User: How can a nanobody grip a surface where nonpolar side chains and exposed backbone lie among charged groups? This site is on a helix-turn-helix protein from Alphaproteobacteria.

Target: MTPQQCKAARAMLGLSQDGLAKRSGVAVSSIIPFEKGQRAPRNATLAAIRTALEAAGVEFIEENGGGAGVRLRR

Starting nanobody: EVQLVESGGGLVQAGGSLRLFCAASGFTLSSVDSAWLRQAPGKRREWVALISKDGDTNYADSVKDRFTISRDNAKNTVSLQMNSLKPEDTAIYFCARLGDDISRLWGQGTQVTVSS

Predicted starting complex, target first:
């Protein structure tokens, strides 16, 4: 999960960074620098964020030619 | 009541420019994160651009360096400047408020059509 995918996912769900922190159980101070590309979070933190987004209906796309992306599974 | 209204869409030739506006009522845009989303006919909605409440901007790779999101706190509006438009940018564009819980608070959208 890239910073781009994280931003796209929460934007499509209507979630702020604080909202994502609440749902994933991580500190917002881990999300902010990750999305800015300033700091890579620990793998456990990244997995918690990804799991929360996937549970909310996000599907992460890793595609050649079309680029990596995000969509709502529903 | 809380409301978002998009405007500024239209028909434009490829390579052209448009500026979209999003007017908010019932809340202050400077206190929340905001985003532009778009949906082409027969396709899923996708994220375009994001501005955080502290002013940081972010863009989908497909629009990076062509689109610019900005916020005018005095007018309580968010805008999207779209340059070097391509036919694949054709979509209904939605302004969205990003909050603490999952919400789908966006307007009715504004149509952008880019002809080749």
């Amino acid at each position: 999960m890239t910073p781009q995918q994280c931003k796209a996912a929460r934007a499509m769900l209507g979630l702020s960074q604080d909202g994502l922190a609440k749902r994933s159980g991580v500190a917002v101070s881990s999300i902010i620098p990750f999305e800015k590309g300033q700091r890579a979070p620990r793998n456990a933190t990244l997995a918690a964020i990804r799991t929360a987004l996937e549970a909310a209906g996000v599907e992460f796309i890793e595609e050649n030619g079309g680029g990596a992306g995000v969509r709502l599974r529903r | 009541e809380v409301q978002l209204v998009e405007s500024g869409g239209g028909l434009v030739q490829a390579g052209g420019s448009l500026r979209l506006f999003c007017a908010a009522s019932g809340f202050t845009l400077s206190s929340v994160d905001s985003a532009w989303l778009r949906q082409a006919p027969g396709k899923r909605r996708e994220w375009v651009a994001l501005i955080s409440k502290d002013g940081d901007t972010n863009y989908a790779d497909s629009v990076k360096d062509r689109f610019t999101i900005s916020r005018d706190n005095a007018k309580n509006t968010v805008s999207l400047q779209m340059n070097s438009l391509k036919p694949e940018d054709t979509a209904i564009y939605f302004c969205a408020r990003l909050g603490d819980d999952i919400s789908r608070l966006w307007g009715q959208g504004t149509q952008v059509t880019v002809s080749s």

Advisor: It must cover nonpolar surface while finding partners for the polar groups it buries. All structures and outcomes here are computed, and none is measured. Numbering runs sequentially along each chain, with no antibody scheme.

At the start, the binder's framework Trp47 lies against target Gln4, Lys7, Ala8 and Ala11, its CDR1 Asp33 pairs with target Arg10, and CDR3 runs along target Leu13 to Ser16. Each variant is compared with the parent, the best design so far.

User: What is the expected effect of N58S?

Advisor: It is expected to enhance binding, and becomes the parent. In CDR2, serine keeps asparagine's hydrogen bond and packing with target Lys7. Binder Leu37 shifts from target Ala11 to Met12, and a salt bridge to target Asp18 disappears. The smaller side chain may fit more easily, but the contacts offer no clear explanation.

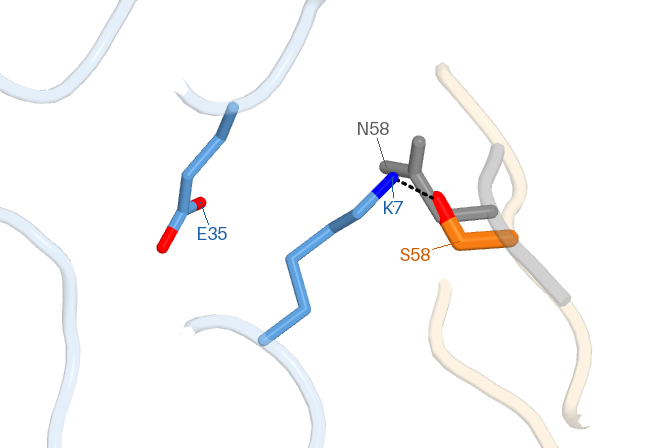
N58S near target Lys7 and Glu35, with the old side chain gray, the new one orange and target residues blue. Each close-up shows one of several predicted models, with close polar atoms joined by dashes; the text follows the consensus of the predictions, so the two can differ.

User: Does L50R strengthen or weaken binding?

Advisor: It is predicted to weaken it greatly. Leu50 in CDR2 only grazes target Lys7, Arg10 and Ala11, and with arginine no reliable binding arrangement emerges. A long cation probably suits neither the space nor its positive neighbors.

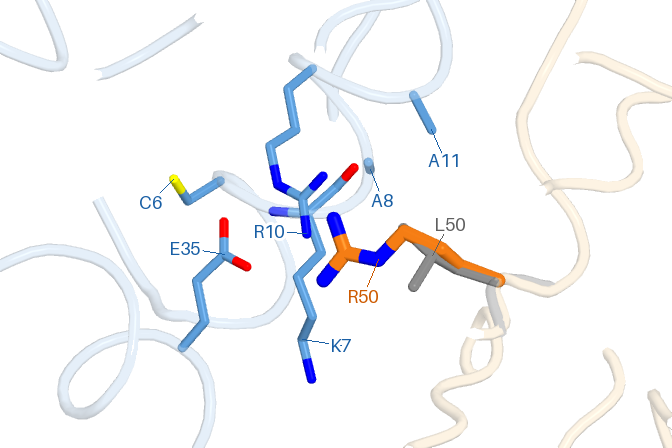
L50R laid onto the parent's pose, near target Lys7, Arg10 and Ala11.

User: What is the likely outcome of S58A+L98A?

Advisor: Probably diminished binding. Ala58 cannot hydrogen-bond to target Lys7 and rests on Gln4 instead. In CDR3, Leu98 sits against target Ala11, Gly14 and Leu15, which alanine scarcely reaches. Either loss could be responsible.

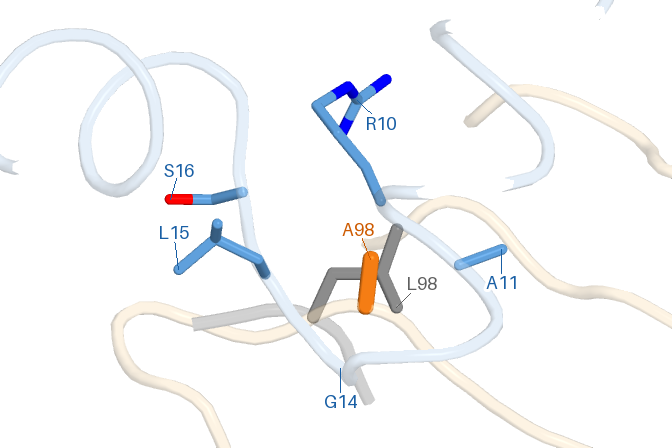
L98A beside target Arg10, Ala11 and Gly14 to Ser16.

User: What should D101A+I102V do?

Advisor: It is expected to have little effect. CDR3 position 101 makes only glancing contact either way, and valine preserves isoleucine's packing against target Leu13, Leu15 and Arg23. The slightly shorter branched side chain seems sufficient.

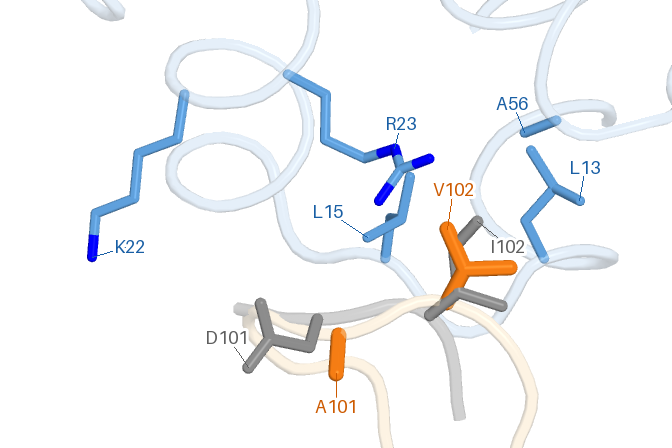
D101A+I102V near target Leu13, Leu15, Lys22 and Arg23.

User: Is L98A+I102L+S103G stronger or weaker?

Advisor: Weaker, by prediction. Binder Ala98 touches target Leu15 and Ser16 but gives up Ala11 and Gly14. Leu102 makes no lasting contact, and Gly103 lacks serine's backbone hydrogen bond to target Leu13. Several CDR3 contacts go together, so no single substitution can be blamed.

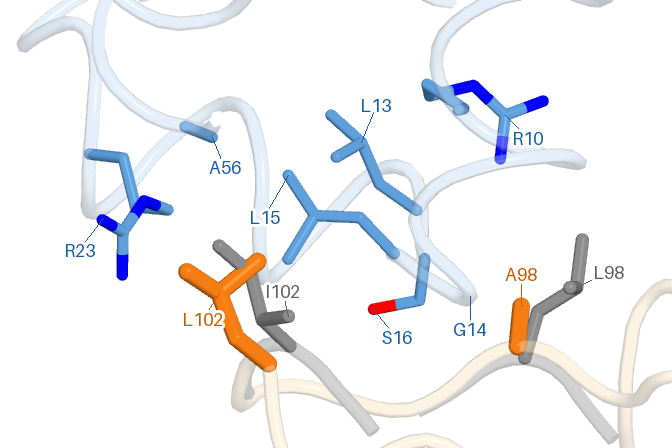
L98A and I102L with target Arg10, Leu13 to Ser16 and Arg23.

User: How is R97T+G99N likely to fare?

Advisor: Binding is probably unchanged. CDR3 position 97 just brushes target Gly14 with either side chain. Asn99 keeps glycine's backbone bond to Gly14 but loses those to Ser16. Binder Asp100 gains bonds to the backbone of both, perhaps compensating.

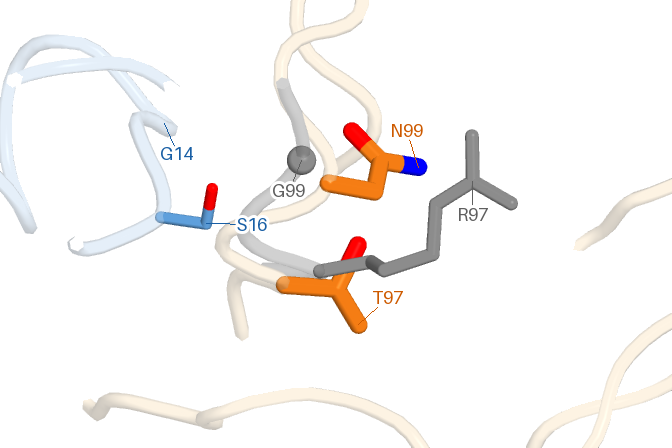
R97T+G99N beside target Gly14 and Ser16.

User: What effect is expected from D100S?

Advisor: Essentially none on predicted binding. Binder Asp100 hydrogen-bonds to target Ser16 but sits near the similarly charged Asp18. Serine removes both the bond and the repulsion, which may cancel out.

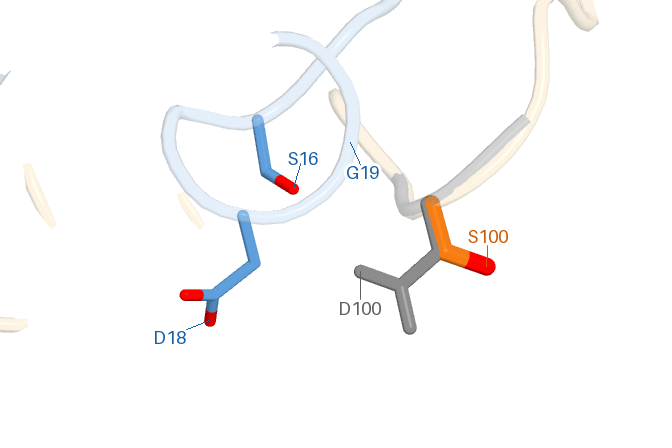
D100S near target Ser16, Asp18 and Gly19.

User: Does K53N+D101L+I102L help or hurt?

Advisor: Neither; predicted binding stays about the same. Binder positions 53, in CDR2, and 101 have little contact before or after. Leu102 loses isoleucine's packing, and Ser103 its bond to target Leu13. However, binder Arg104 now bonds to Leu13's backbone and lies against Gly14, possibly making up the difference.

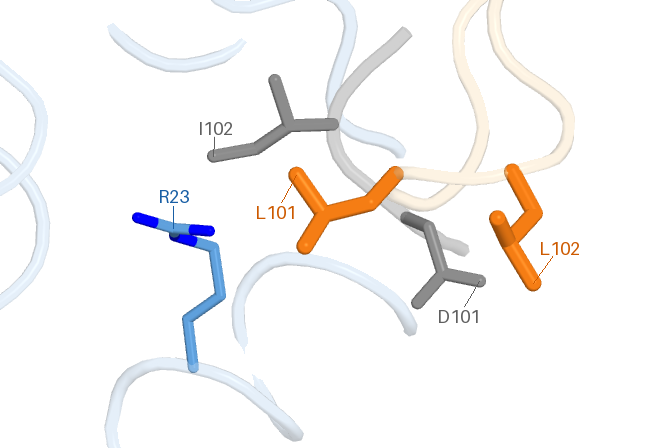
D101L and I102L near target Arg23, with the old binder laid onto the new pose.

User: What outcome is likely for D33S+Y59W?

Advisor: Probably much diminished binding, with no dependable pose. In the parent, Asp33 forms a salt bridge with target Arg10, and the backbone of CDR2 Tyr59 bonds to target Gln4. Losing the charge pair is a plausible cause, but the bulkier tryptophan could also contribute.

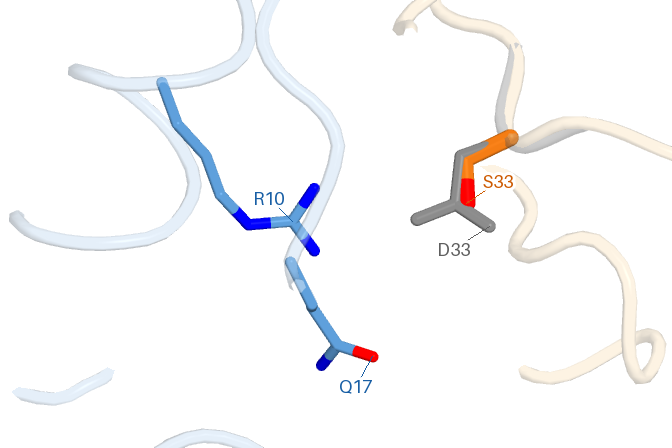
D33S laid onto the parent's pose, near target Arg10 and Gln17.

User: What is the expected effect of L98Y?

Advisor: It is expected to diminish binding sharply, and no convincing complex forms. Binder Leu98 fits close against target Ala11, Gly14 and Leu15, where a rigid aromatic ring may simply lack room.

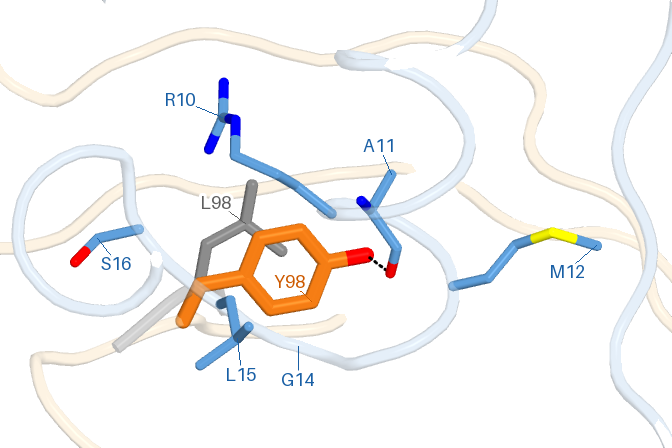
L98Y among target Arg10 to Met12 and Gly14 to Ser16.

User: Does S58A+L98A+S103G strengthen or weaken binding?

Advisor: It is predicted to weaken it. The binder loses the bond from position 58 to target Lys7, leucine's packing at 98, and the backbone bond from 103 to target Leu13. New framework contacts with target Leu72 and Arg73 apparently cannot compensate. Every variant containing L98A fares worse, though none isolates it.

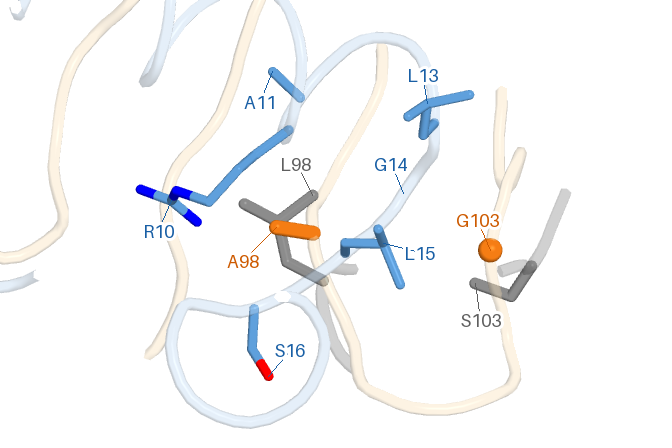
L98A and S103G beside target Arg10, Ala11 and Leu13 to Ser16.

User: What is the likely outcome of D100N?

Advisor: Probably unchanged binding. The binder's asparagine keeps the hydrogen bond to target Ser16 without placing a negative charge near Asp18. That repulsion therefore seems to cost little.

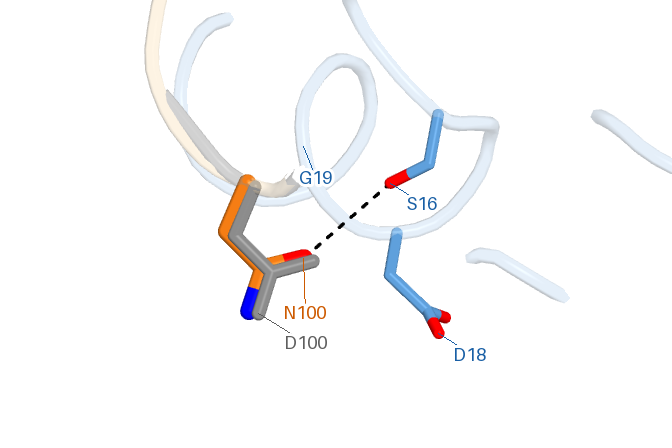
D100N near target Ser16, Asp18 and Gly19.

User: What should D100S+D101E do?

Advisor: It is expected to enhance binding, and this variant is the new parent. Binder Ser100 again drops the bond to target Ser16 and the repulsion from Asp18. Glu101, like aspartate, only skims target Gly14, Leu15 and Lys22. Since D100S alone is neutral, glutamate or the pairing seems responsible. Its longer reach might favor attraction to Lys22, but no salt bridge appears to confirm that.

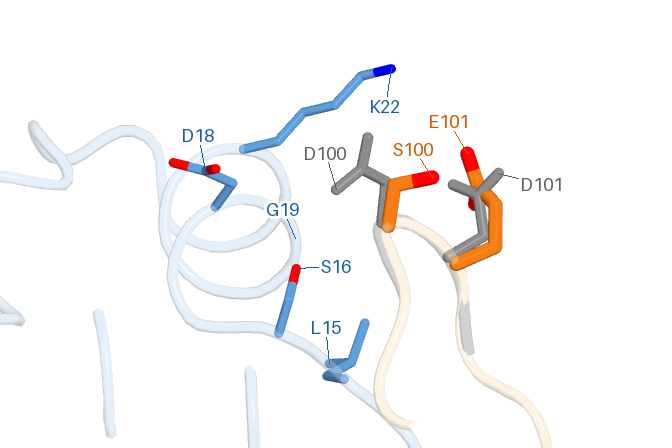
D100S+D101E near target Leu15, Ser16, Asp18 and Lys22.

User: Is A35G+G99E+S100R stronger or weaker?

Advisor: It is predicted to be weaker. In CDR1, Gly35 loses alanine's faint touch on target Ala11, while CDR3 Glu99 keeps glycine's backbone bonds. Arg100 gains a backbone bond to target Ser16 but brings positive charge near Lys22. That repulsion, or the lost salt bridge from binder Arg44 to target Glu59, may outweigh a new one from Glu101 to Lys22.

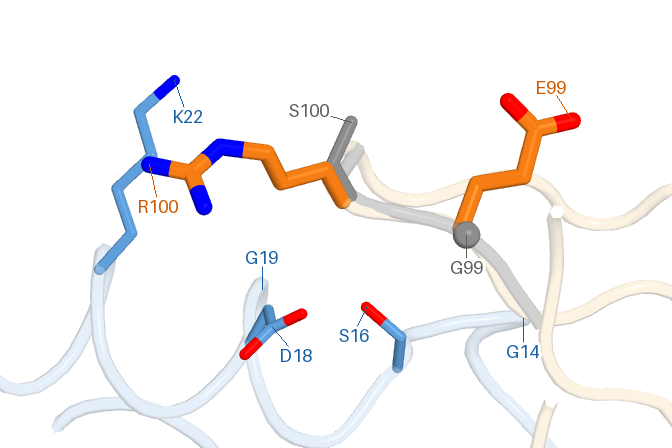
G99E and S100R near target Gly14, Ser16, Asp18 and Lys22.

User: How is I102G likely to fare?

Advisor: Binding is probably diminished. Glycine gives up the packing against target Leu13, Leu15 and Arg23, and backbone bonds from binder Gly99 and Ser103 also go. Because a variant with Leu102 loses that packing without penalty, added loop flexibility may be part of the cost.

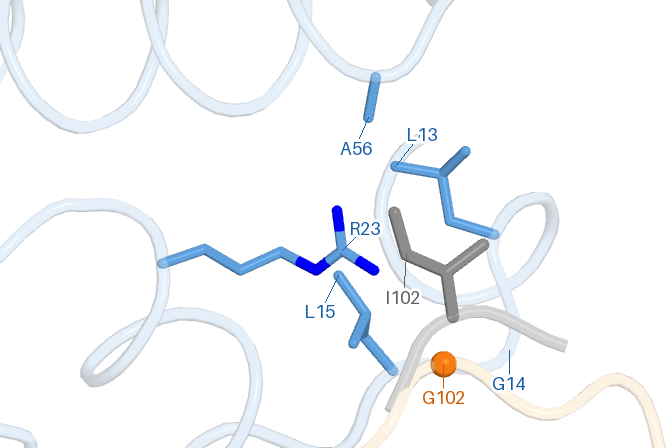
I102G facing target Leu13 to Leu15, Arg23 and Ala56.

User: What effect is expected from L50V+R97L?

Advisor: It is expected to diminish binding. Binder Val50 still grazes target Lys7 and Ala11 but no longer Arg10, and Leu97 brushes Gly14 as arginine does. Such small contact changes leave the decline unexplained.

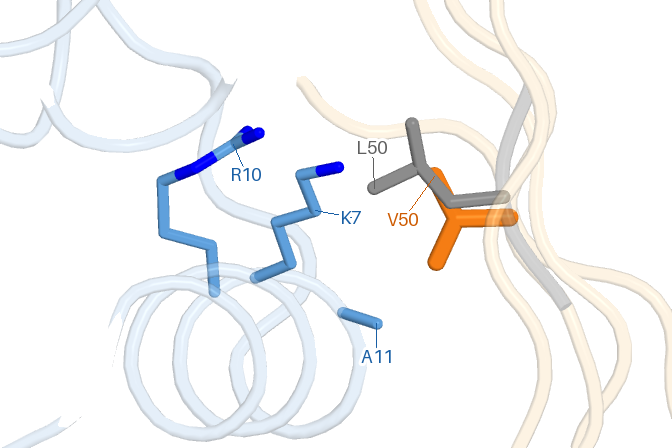
L50V near target Lys7, Arg10 and Ala11.

User: Does S52D+L98E+S103G strengthen or weaken binding?

Advisor: It is predicted to strengthen it, so all three substitutions are carried forward. In CDR2, Asp52 forms a salt bridge with target Lys7, where serine has no stable contact. Glu98 trades leucine's nonpolar contacts for packing and a salt bridge with target Arg10. Gly103 loses the backbone bond to target Leu13.

The pose shifts, with binder Arg45 bonding to the backbone of target Leu72 and binder Asp56 losing its salt bridge to Lys36. The new charge pairs plausibly drive the gain, though neither is tested alone.

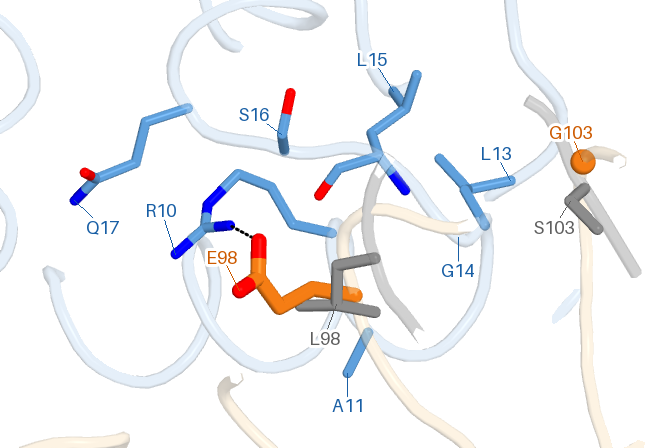
L98E and S103G near target Arg10, Ala11 and Leu13 to Gln17.

User: What is the likely outcome of R104P?

Advisor: Probably unchanged binding, so the parent stays. At this CDR3 position, proline keeps arginine's contact with target Leu13 but loses its hydrogen bond to the backbone of Ala56. That bond seems dispensable, or is offset by new framework contacts.

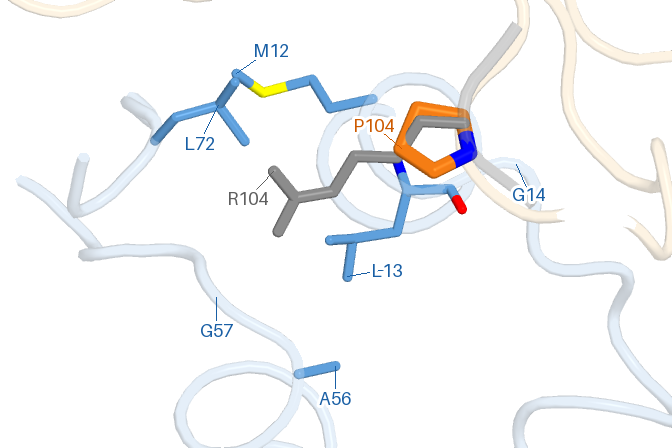
R104P near target Leu13, Ala56 and Leu72.

User: Which design is best overall, and what does this target want?

Advisor: The best carries S52D+N58S+L98E+D100S+D101E+S103G. It is predicted to bind far better than the start, with moderate confidence in the modelled interface.

Final nanobody: EVQLVESGGGLVQAGGSLRLFCAASGFTLSSVDSAWLRQAPGKRREWVALIDKDGDTSYADSVKDRFTISRDNAKNTVSLQMNSLKPEDTAIYFCAREGSEIGRLWGQGTQVTVSS

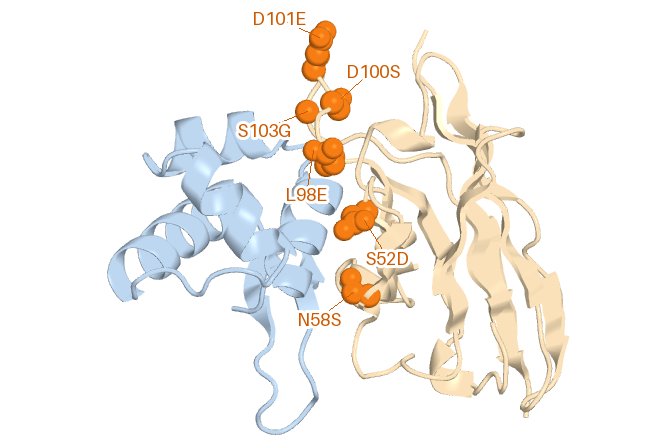
The whole final complex, with the target pale blue, the binder pale orange and side chains that differ from the start as orange spheres.

The predictions favor acidic side chains facing the target's basic helix: binder Asp33 and Glu98 at Arg10, and Asp52 at Lys7. Nonpolar contacts lie alongside, with binder Leu50 on target Lys7 and Ala8, Trp47 on Ala8 and Val70, and Leu37 on Met12. Backbone hydrogen bonds join binder Gly99 and Ser100 to the target's Gly14 loop, and Arg45 and Trp47 to the strand bearing Val70 and Leu72.

They also favor serine at binder position 58, Glu101 together with Ser100, and an aliphatic side chain at 102. They clearly disfavor arginine at 50, tyrosine at 98 and glycine at 102. Alanine at 98 and removal of the acid at 33 also look worth avoiding, though both appear only alongside other substitutions.